User: How does a binder grip a site where greasy side chains lie among lysines, so that one patch prefers to shed water while its charged border prefers to keep it? The target is a bacterial Smr domain-containing protein, and the binder is a helical minibinder of 94 residues.

Target sequence: MNEKSGDYFELPIDGILDLHTFSPKEVKTLIPDYIDACLEKNILNIRIIHGKGTGVLRTIVHSILKKHPSVQSFRLDPEPGSSWGATLVQLKKND

Starting binder: MEEELRRRYERLAGEILEISKDELSEEEQERLERQQREIFERALARYRENREAGLSPEEAREGFMEEWMEGMVDLLLDNDLDFAADYFHRFMNQ

Structure prediction before any mutation:
Amino acid sequence: MNEKSGDYFELPIDGILDLHTFSPKEVKTLIPDYIDACLEKNILNIRIIHGKGTGVLRTIVHSILKKHPSVQSFRLDPEPGSSWGATLVQLKKND
Amino acid sequence: MEEELRRRYERLAGEILEISKDELSEEEQERLERQQREIFERALARYRENREAGLSPEEAREGFMEEWMEGMVDLLLDNDLDFAADYFHRFMNQ
Repeated sequence: MNEKSGDYFELPIDGILDLHTFSPKEVKTLIPDYIDACLEKNILNIRIIHGKGTGVLRTIVHSILKKHPSVQSFRLDPEPGSSWGATLVQLKKND
Repeated sequence: MEEELRRRYERLAGEILEISKDELSEEEQERLERQQREIFERALARYRENREAGLSPEEAREGFMEEWMEGMVDLLLDNDLDFAADYFHRFMNQ
């Protein structure tokens, strides 16, 4: 189902992005697009759900975030319900 | 064990190069091969340091995997090697 070649799914722009079923190629495009959409709505705090797994998807997410000019900081979500399956992102406020 | 880690690296590095070669010049292929080796050697050094510090083989293996994954992900994404990154993701989830 999530293996379709479509560019976008209908995702709510509410600051929560669930990526744990996506491929690296899909995530590489989706994260910058989601950040842009969040900035348009003045949402500056995002929670990206990537899952625990072996850590590869988390590592990909972190690689993308550290290179994105609008990302101020990010860290793993320590919340017990998260089980280290999510990353908290703080975006820079544009003037 | 280090021999197991090296065999896994050699298998993966060869596949990454094969998947990527049509996207890369011959010079870029040589650079990719060298960079993969450098990443592996850093990860192996972290394994050895952790073992010398008294960490269990399992704990030292976790340090190796963390270093290796971070280096490989950065390398593949920095070079826009999307198919190789997809392969790496699937390989590591085996």

Reply: The structures and binding effects discussed here are all inferred by computation, not observed in experiments. The starting binder, our current lead, lays helices 3 and 4 across target Pro24, Val56, Thr59 and Ile60, while its aspartates pair with target Lys28, Lys66 and Lys67. Every edit is to the binder, and each mutant is built on the current lead.

User: Take the claim that Leu77 to Arg with Asp86 to Asn gives a better predicted binder than the current lead. Agree or disagree?

Reply: Disagree; it is predicted to bind far worse. Binder Leu77, on helix 3, rests against target Ile60, while binder Asp86, on helix 4, grazes target Ser23, Pro24 and Lys25. The mutant has no reliable bound structure. A positive charge in place of leucine and the loss of an acid could both suit this lysine-rich site poorly, but their effects cannot be separated here.

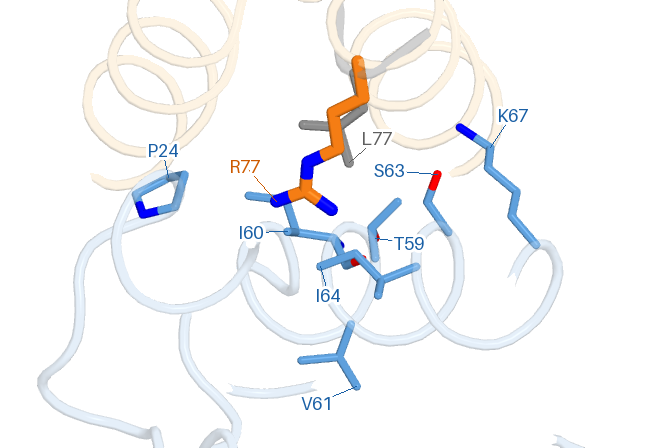
Leu77 to Arg laid onto the lead's pose near target Ile60, Ser63 and Lys67, with the old side chain gray, the new one orange and target residues blue. The close-ups each come from a single predicted structure, whose polar contacts are dashed; a bond that most other predictions lack is treated as absent in the text.

User: Does Asp86 to Met alone leave the predicted affinity intact?

Reply: No, predicted affinity drops steeply, and the binder cannot be placed with confidence. The aspartate's light contact with target Ser23 to Lys25 hardly explains so large a loss. Its negative charge or its ability to accept hydrogen bonds may be what matters.

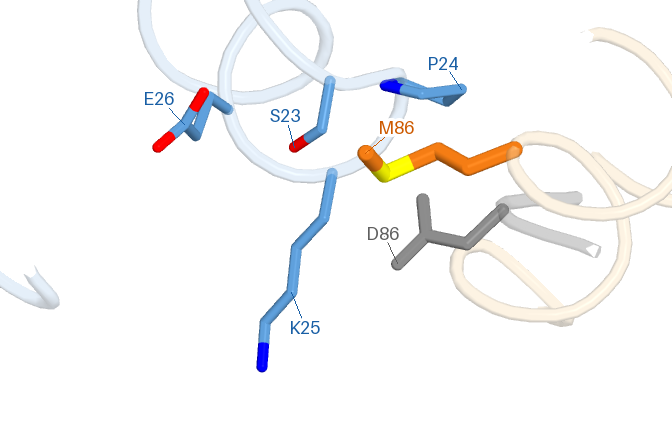
Asp86 to Met overlaid on the lead's pose, beside target Ser23, Pro24 and Lys25.

User: After Asp78 to Gly and Met92 to Phe, is the binder expected to attach better?

Reply: No, it is expected to attach less well. In the lead, binder Asp78 forms a salt bridge with target Lys67, and binder Met92 leans on target Val56. The new contacts are uncertain. Glycine cannot make that bridge and may loosen helix 3, while a rigid ring may fit less readily than methionine.

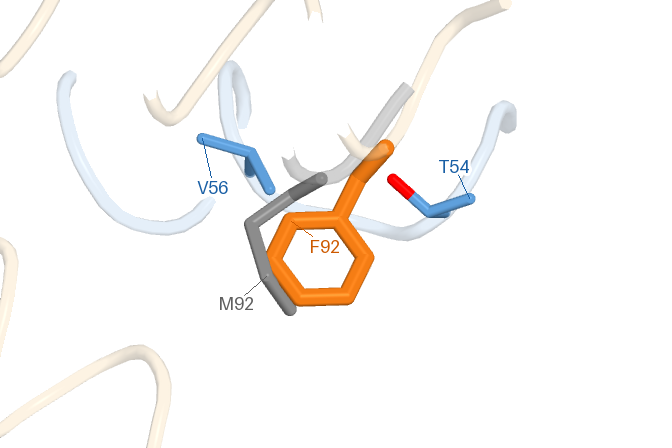
Met92 to Phe with target Thr54 and Val56.

User: Suppose I say that Glu70 to Tyr with Asp80 to Pro improves predicted binding. Do you agree?

Reply: I disagree; computed binding is worse, with no dependable pose. Binder Glu70 lies against target Thr59, and binder Asp80, in the loop between helices 3 and 4, pairs with target Lys28. Both edits remove negative charge, and proline may also reshape the loop, so either could be responsible.

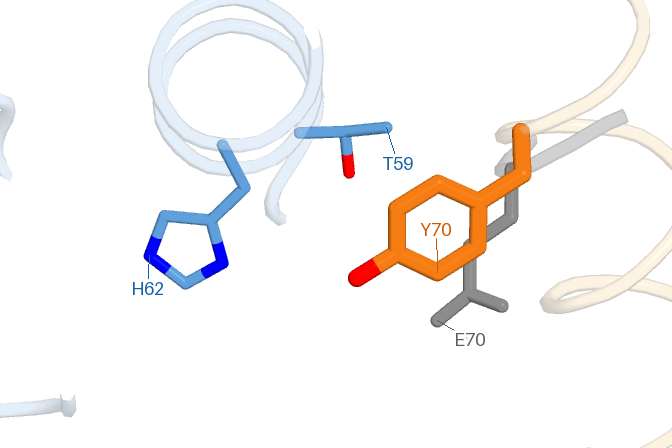
Glu70 to Tyr with target Thr59 and His62.

User: Is modelled affinity preserved by Asp86 to Trp?

Reply: No, modelled affinity falls sharply, and the bound arrangement is unclear. Tryptophan might crowd target Ser23 to Lys25, which aspartate only brushes. Since flexible methionine also fares badly, losing the carboxylate is the simpler inference.

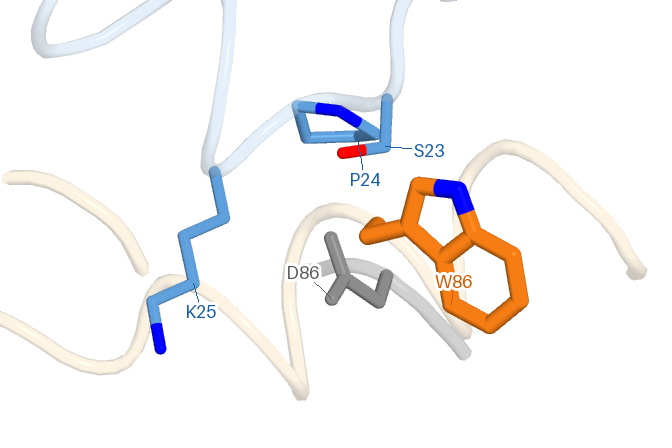
Asp86 to Trp superimposed on the lead's pose, by target Ser23, Pro24 and Lys25.

User: With Leu77 to Ile and Phe88 to Thr, is a firmer hold predicted?

Reply: No, the predicted hold is weaker. The original binder residues cover target Ile60 and Val56 respectively, and their replacements cannot be located reliably. Both branch close to the backbone, which helices tend to dislike, and threonine offers much less nonpolar surface than phenylalanine. Either effect could contribute.

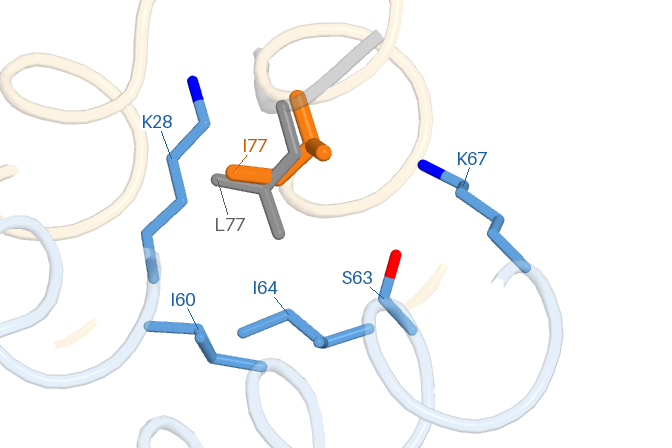
Leu77 to Ile laid onto the lead's pose, with target Lys28, Ile60 and Ile64.

User: My claim is that Lys21 to Arg with Asp86 to Val beats the current lead in the predictions. Is that so?

Reply: No; it is predicted to bind far worse and has no trustworthy pose. Binder Lys21, on helix 1, makes no lasting contact with the target. Suspicion falls on losing binder Asp86 beside target Lys25, given the single edits there, though this pair does not isolate it.

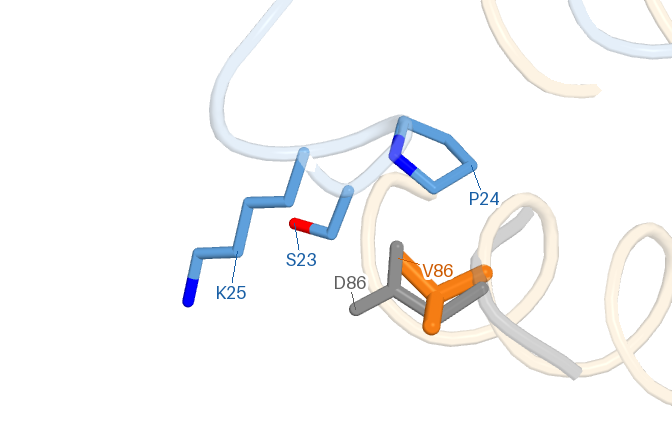
Asp86 to Val with target Ser23, Pro24 and Lys25.

User: Does Met69 to Ile leave computed affinity where it is?

Reply: No, computed affinity actually increases, and this mutant becomes the current lead. On helix 3, methionine touches target Gly55 and Val56, whereas isoleucine keeps only the valine contact. Binder Asp74 also loses its hydrogen bond to target Ser63 and its salt bridge with target Lys66, so the contacts do not explain the gain. Perhaps the stiffer isoleucine gives up less freedom on binding.

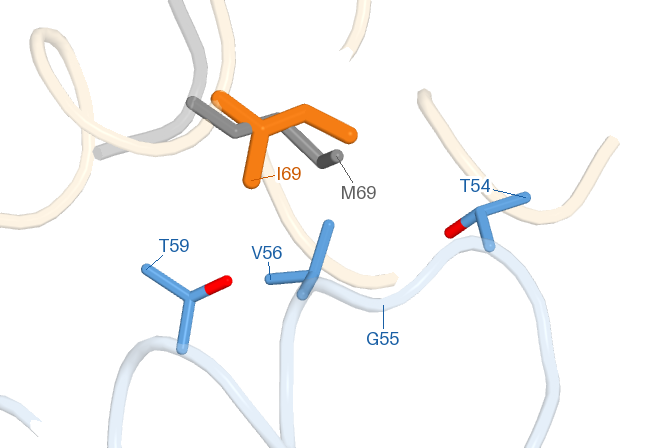
Met69 to Ile with target Gly55, Val56 and Thr59.

User: Can you say whether Leu77 to Phe with Phe88 to Gly improves predicted attachment?

Reply: It does not; predicted attachment is much poorer, and no clear pose emerges. Glycine removes the ring that covers target Val56 and may destabilize helix 4. Phenylalanine may also fit poorly where leucine meets target Ile60, but the pair leaves the cause open.

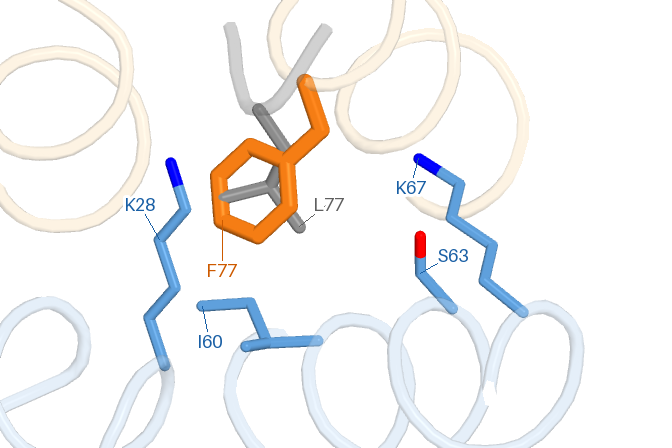
Leu77 to Phe with target Lys28, Ile60 and Lys67.

User: The Ala85 to Leu mutant is a better predicted binder than the current lead. Agree or disagree?

Reply: Agree, it is predicted to bind far better and becomes the current lead, with Ile69 retained. On helix 4, alanine scarcely reaches target Pro24, but leucine nestles against target Pro24, Lys28 and Ile60, probably filling a hydrophobic gap. Nearby, binder Leu77 shifts from target Ile60 to Lys28, binder Asp86 settles against target Lys25, and binder Asp74 regains its hydrogen bond to target Ser63.

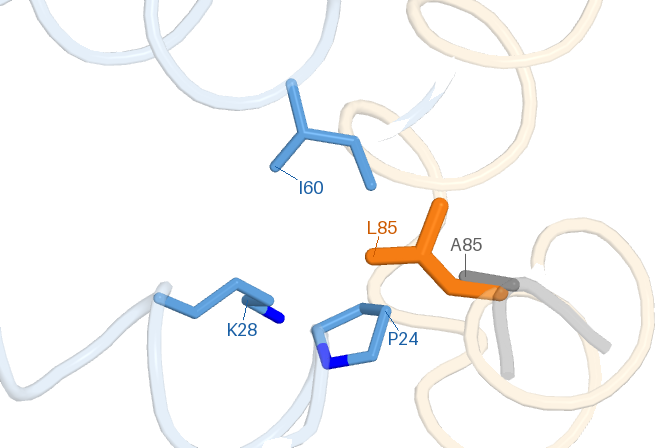
Ala85 to Leu with target Pro24, Lys28 and Ile60.

User: Does predicted affinity stay intact with Val73 to Asp?

Reply: No, predicted affinity drops greatly, leaving no credible pose. Binder Val73, on helix 3, sits against target Thr59 and Ile60. An aspartate there would probably have to shed water without a charged partner to repay the cost.

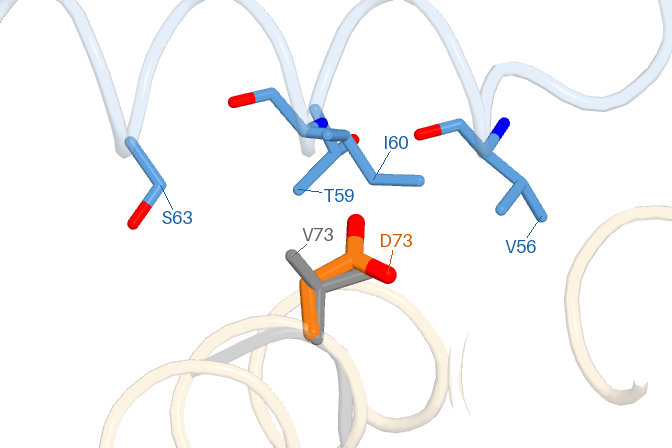
Val73 to Asp overlaid on the lead's pose, with target Val56, Thr59 and Ile60.

User: After Asp80 to Leu and Leu85 to Glu, does the modelled binder attach better?

Reply: No, modelled attachment is much weaker, and its geometry is unresolved. The first edit removes an acid paired with target Lys28. The second puts a charge where leucine meets nonpolar target Pro24 and Ile60. Each is a plausible mismatch.

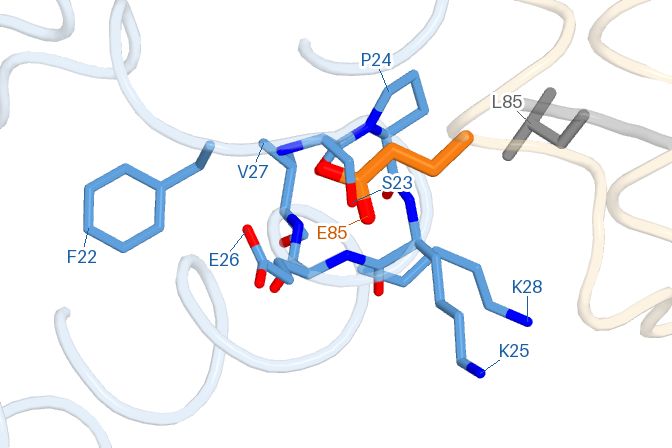
Leu85 to Glu laid onto the lead's pose, near target Pro24, Lys25 and Lys28.

User: Would you agree that Phe88 to Arg with His89 to Leu makes a better predicted binder?

Reply: No; predicted binding is far worse, with no reliable placement. Both original rings on helix 4 contact target Val56, and the histidine also meets target Pro24. Arginine brings charge to that nonpolar surface and leucine changes the shape presented to it, so either may hurt.

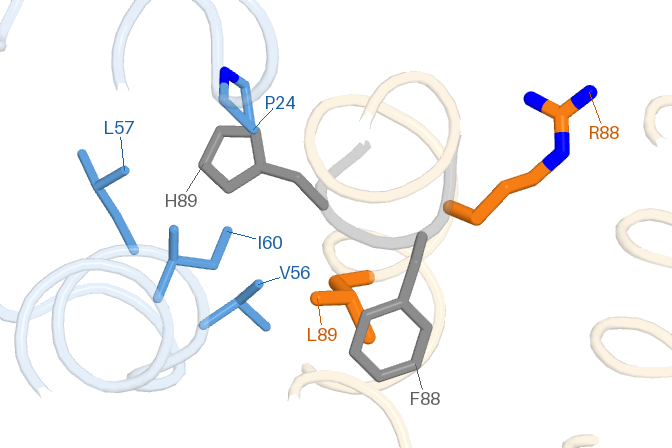
Phe88 to Arg and His89 to Leu superimposed on the lead's pose, with target Pro24, Val56 and Leu57.

User: Is computed affinity unchanged by Asp86 to Lys?

Reply: No, computed affinity falls a long way. In the current lead, binder Asp86 lies against target Lys25 and hydrogen-bonds to its backbone, whereas lysine merely skims target Pro24. The position appears to need a short, negatively charged hydrogen-bond acceptor, which fits all the replacements discussed.

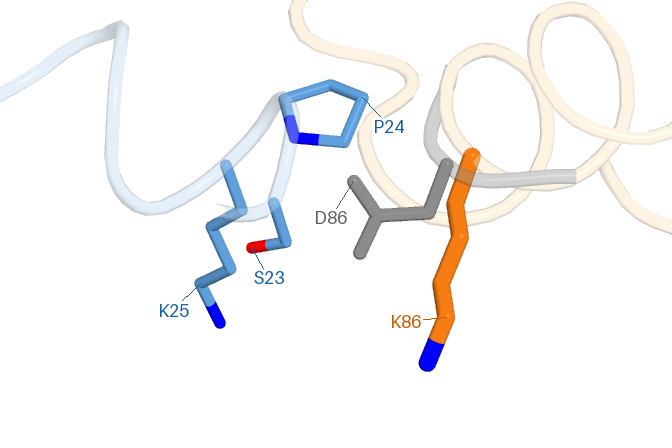
Asp86 to Lys with target Ser23, Pro24 and Lys25.

User: Is the binder expected to attach better after Arg61 to Tyr and Phe83 to Asp?

Reply: Yes, it is expected to attach better, and both edits join the current lead. On helix 4, binder Phe83 hardly touches target Lys25, but aspartate forms a salt bridge with it. Binder position 61, on helix 3, has no stable target contact before or after. The bridge is the likelier explanation, but both edits make the binder more negative, and neither is tested alone.

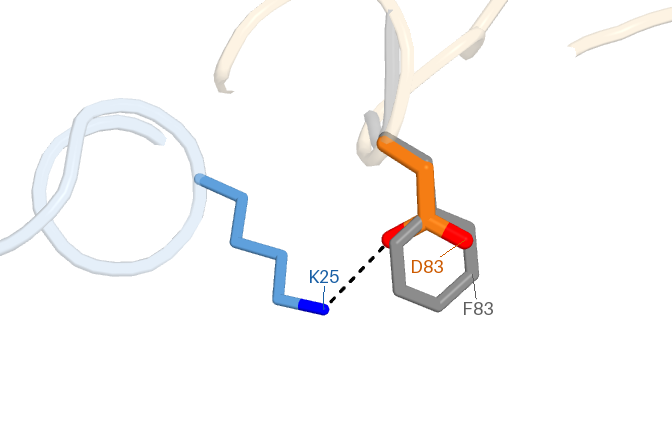
Phe83 to Asp with target Lys25.

User: Consider the claim that Asp74 to Gln improves predicted binding. Agree or disagree?

Reply: Disagree; predicted binding is about equal, so the current lead stays. Glutamine keeps the hydrogen bond from helix 3 to target Ser63, and binder Ile69 picks up a contact with target Thr54. The charge at binder position 74 seems dispensable.

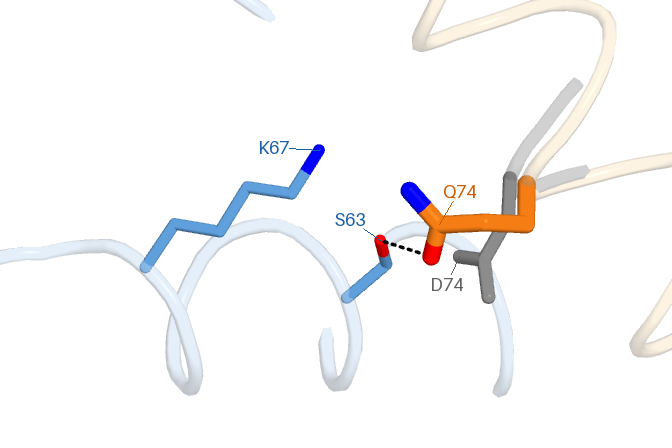
Asp74 to Gln with target Ser63 and Lys67.

User: Does Leu77 to Lys preserve predicted affinity?

Reply: No, predicted affinity drops heavily. Like leucine, the lysine touches target Lys28, and it even adds contact and a hydrogen bond with target Ser63. However, its charge lands close to target Lys67. Repulsion and the loss of a hydrophobic side chain probably outweigh the new bond, as may also apply to arginine here.

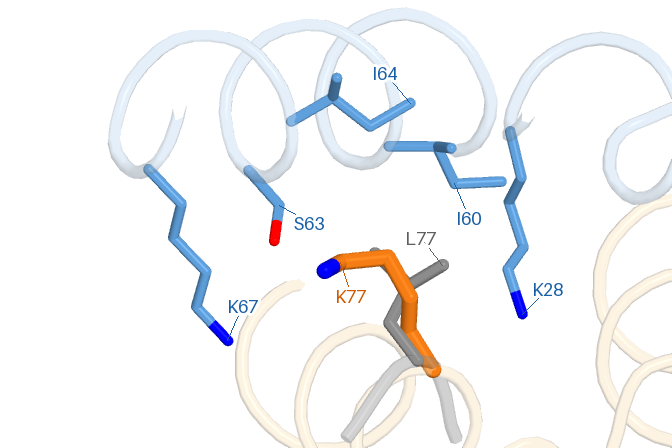
Leu77 to Lys with target Lys28, Ser63 and Lys67.

User: Does His89 to Met tighten the modelled attachment?

Reply: No, modelled attachment is weaker. Methionine keeps histidine's contacts with target Pro24 and Val56 and also reaches target Leu57, but binder Asp86 stops resting against target Lys25. The histidine ring may help seat this part of helix 4 in a way that extra greasy contact cannot.

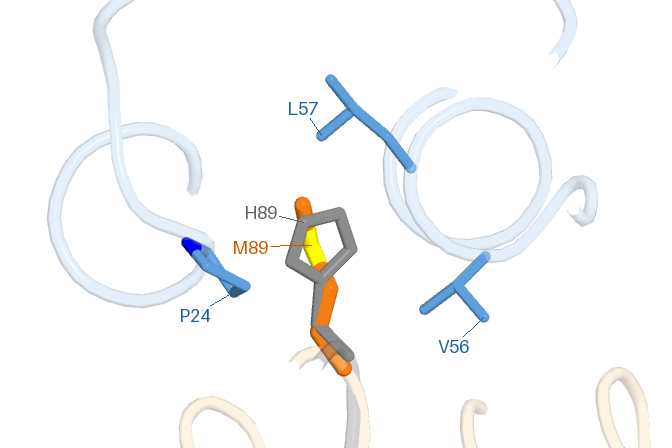
His89 to Met with target Pro24, Val56 and Leu57.

User: Asp74 to Ser gives a better predicted binder than the current lead. Agree or disagree?

Reply: Disagree; predicted binding is about the same, and the lead keeps its aspartate. Serine loses the hydrogen bond to target Ser63 and makes no persistent contact instead, suggesting that this bond contributes little.

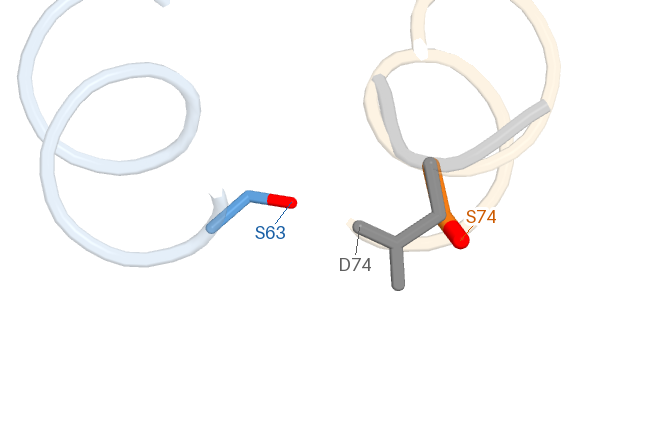
Asp74 to Ser with target Ser63.

User: Which design comes out best overall?

Reply: The current lead, carrying Arg61 to Tyr, Met69 to Ile, Phe83 to Asp and Ala85 to Leu. It is predicted to bind far better than the start, with a confidently modelled interface.

Final binder: MEEELRRRYERLAGEILEISKDELSEEEQERLERQQREIFERALARYRENREAGLSPEEAYEGFMEEWIEGMVDLLLDNDLDDALDYFHRFMNQ

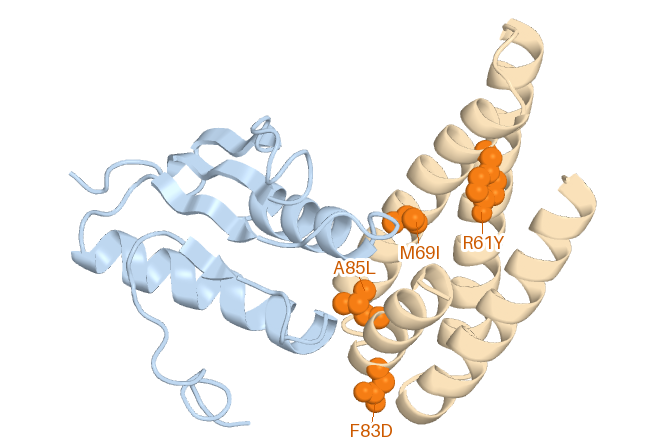
The whole final complex, with the target pale blue, the binder pale orange and the side chains that differ from the start as orange spheres.

User: What does this target want from a binder?

Reply: The predictions favor a snug, largely nonpolar center. On helix 3, binder Ile69 and Val73 together cover target Val56, Thr59 and Ile60, and binder Leu77 lies along target Lys28. On helix 4, binder Leu85, the source of the largest predicted gain, spans target Pro24 and Ile60. Binder Phe88, His89 and Met92 gather around target Val56, though of these only the histidine is tested alone. Binder Asn93 hydrogen-bonds to target Thr54, but its importance is untested.

Around that center, the predictions favor acids facing lysines. Binder Glu70 pairs with target Lys66, binder Asp78 with target Lys67, binder Asp80 and Asp82 with target Lys28, and binder Asp83 with target Lys25. The best-supported acid is binder Asp86, bonded to the backbone of target Lys25, whereas binder position 74 tolerates glutamine or serine.

They argue against replacing binder Asp86, putting an acid at binder position 73 or a positive charge at 77, and, less directly, giving up the ring at 88. An added contact is not enough, since the side chain's shape and charge must also suit the patch it faces.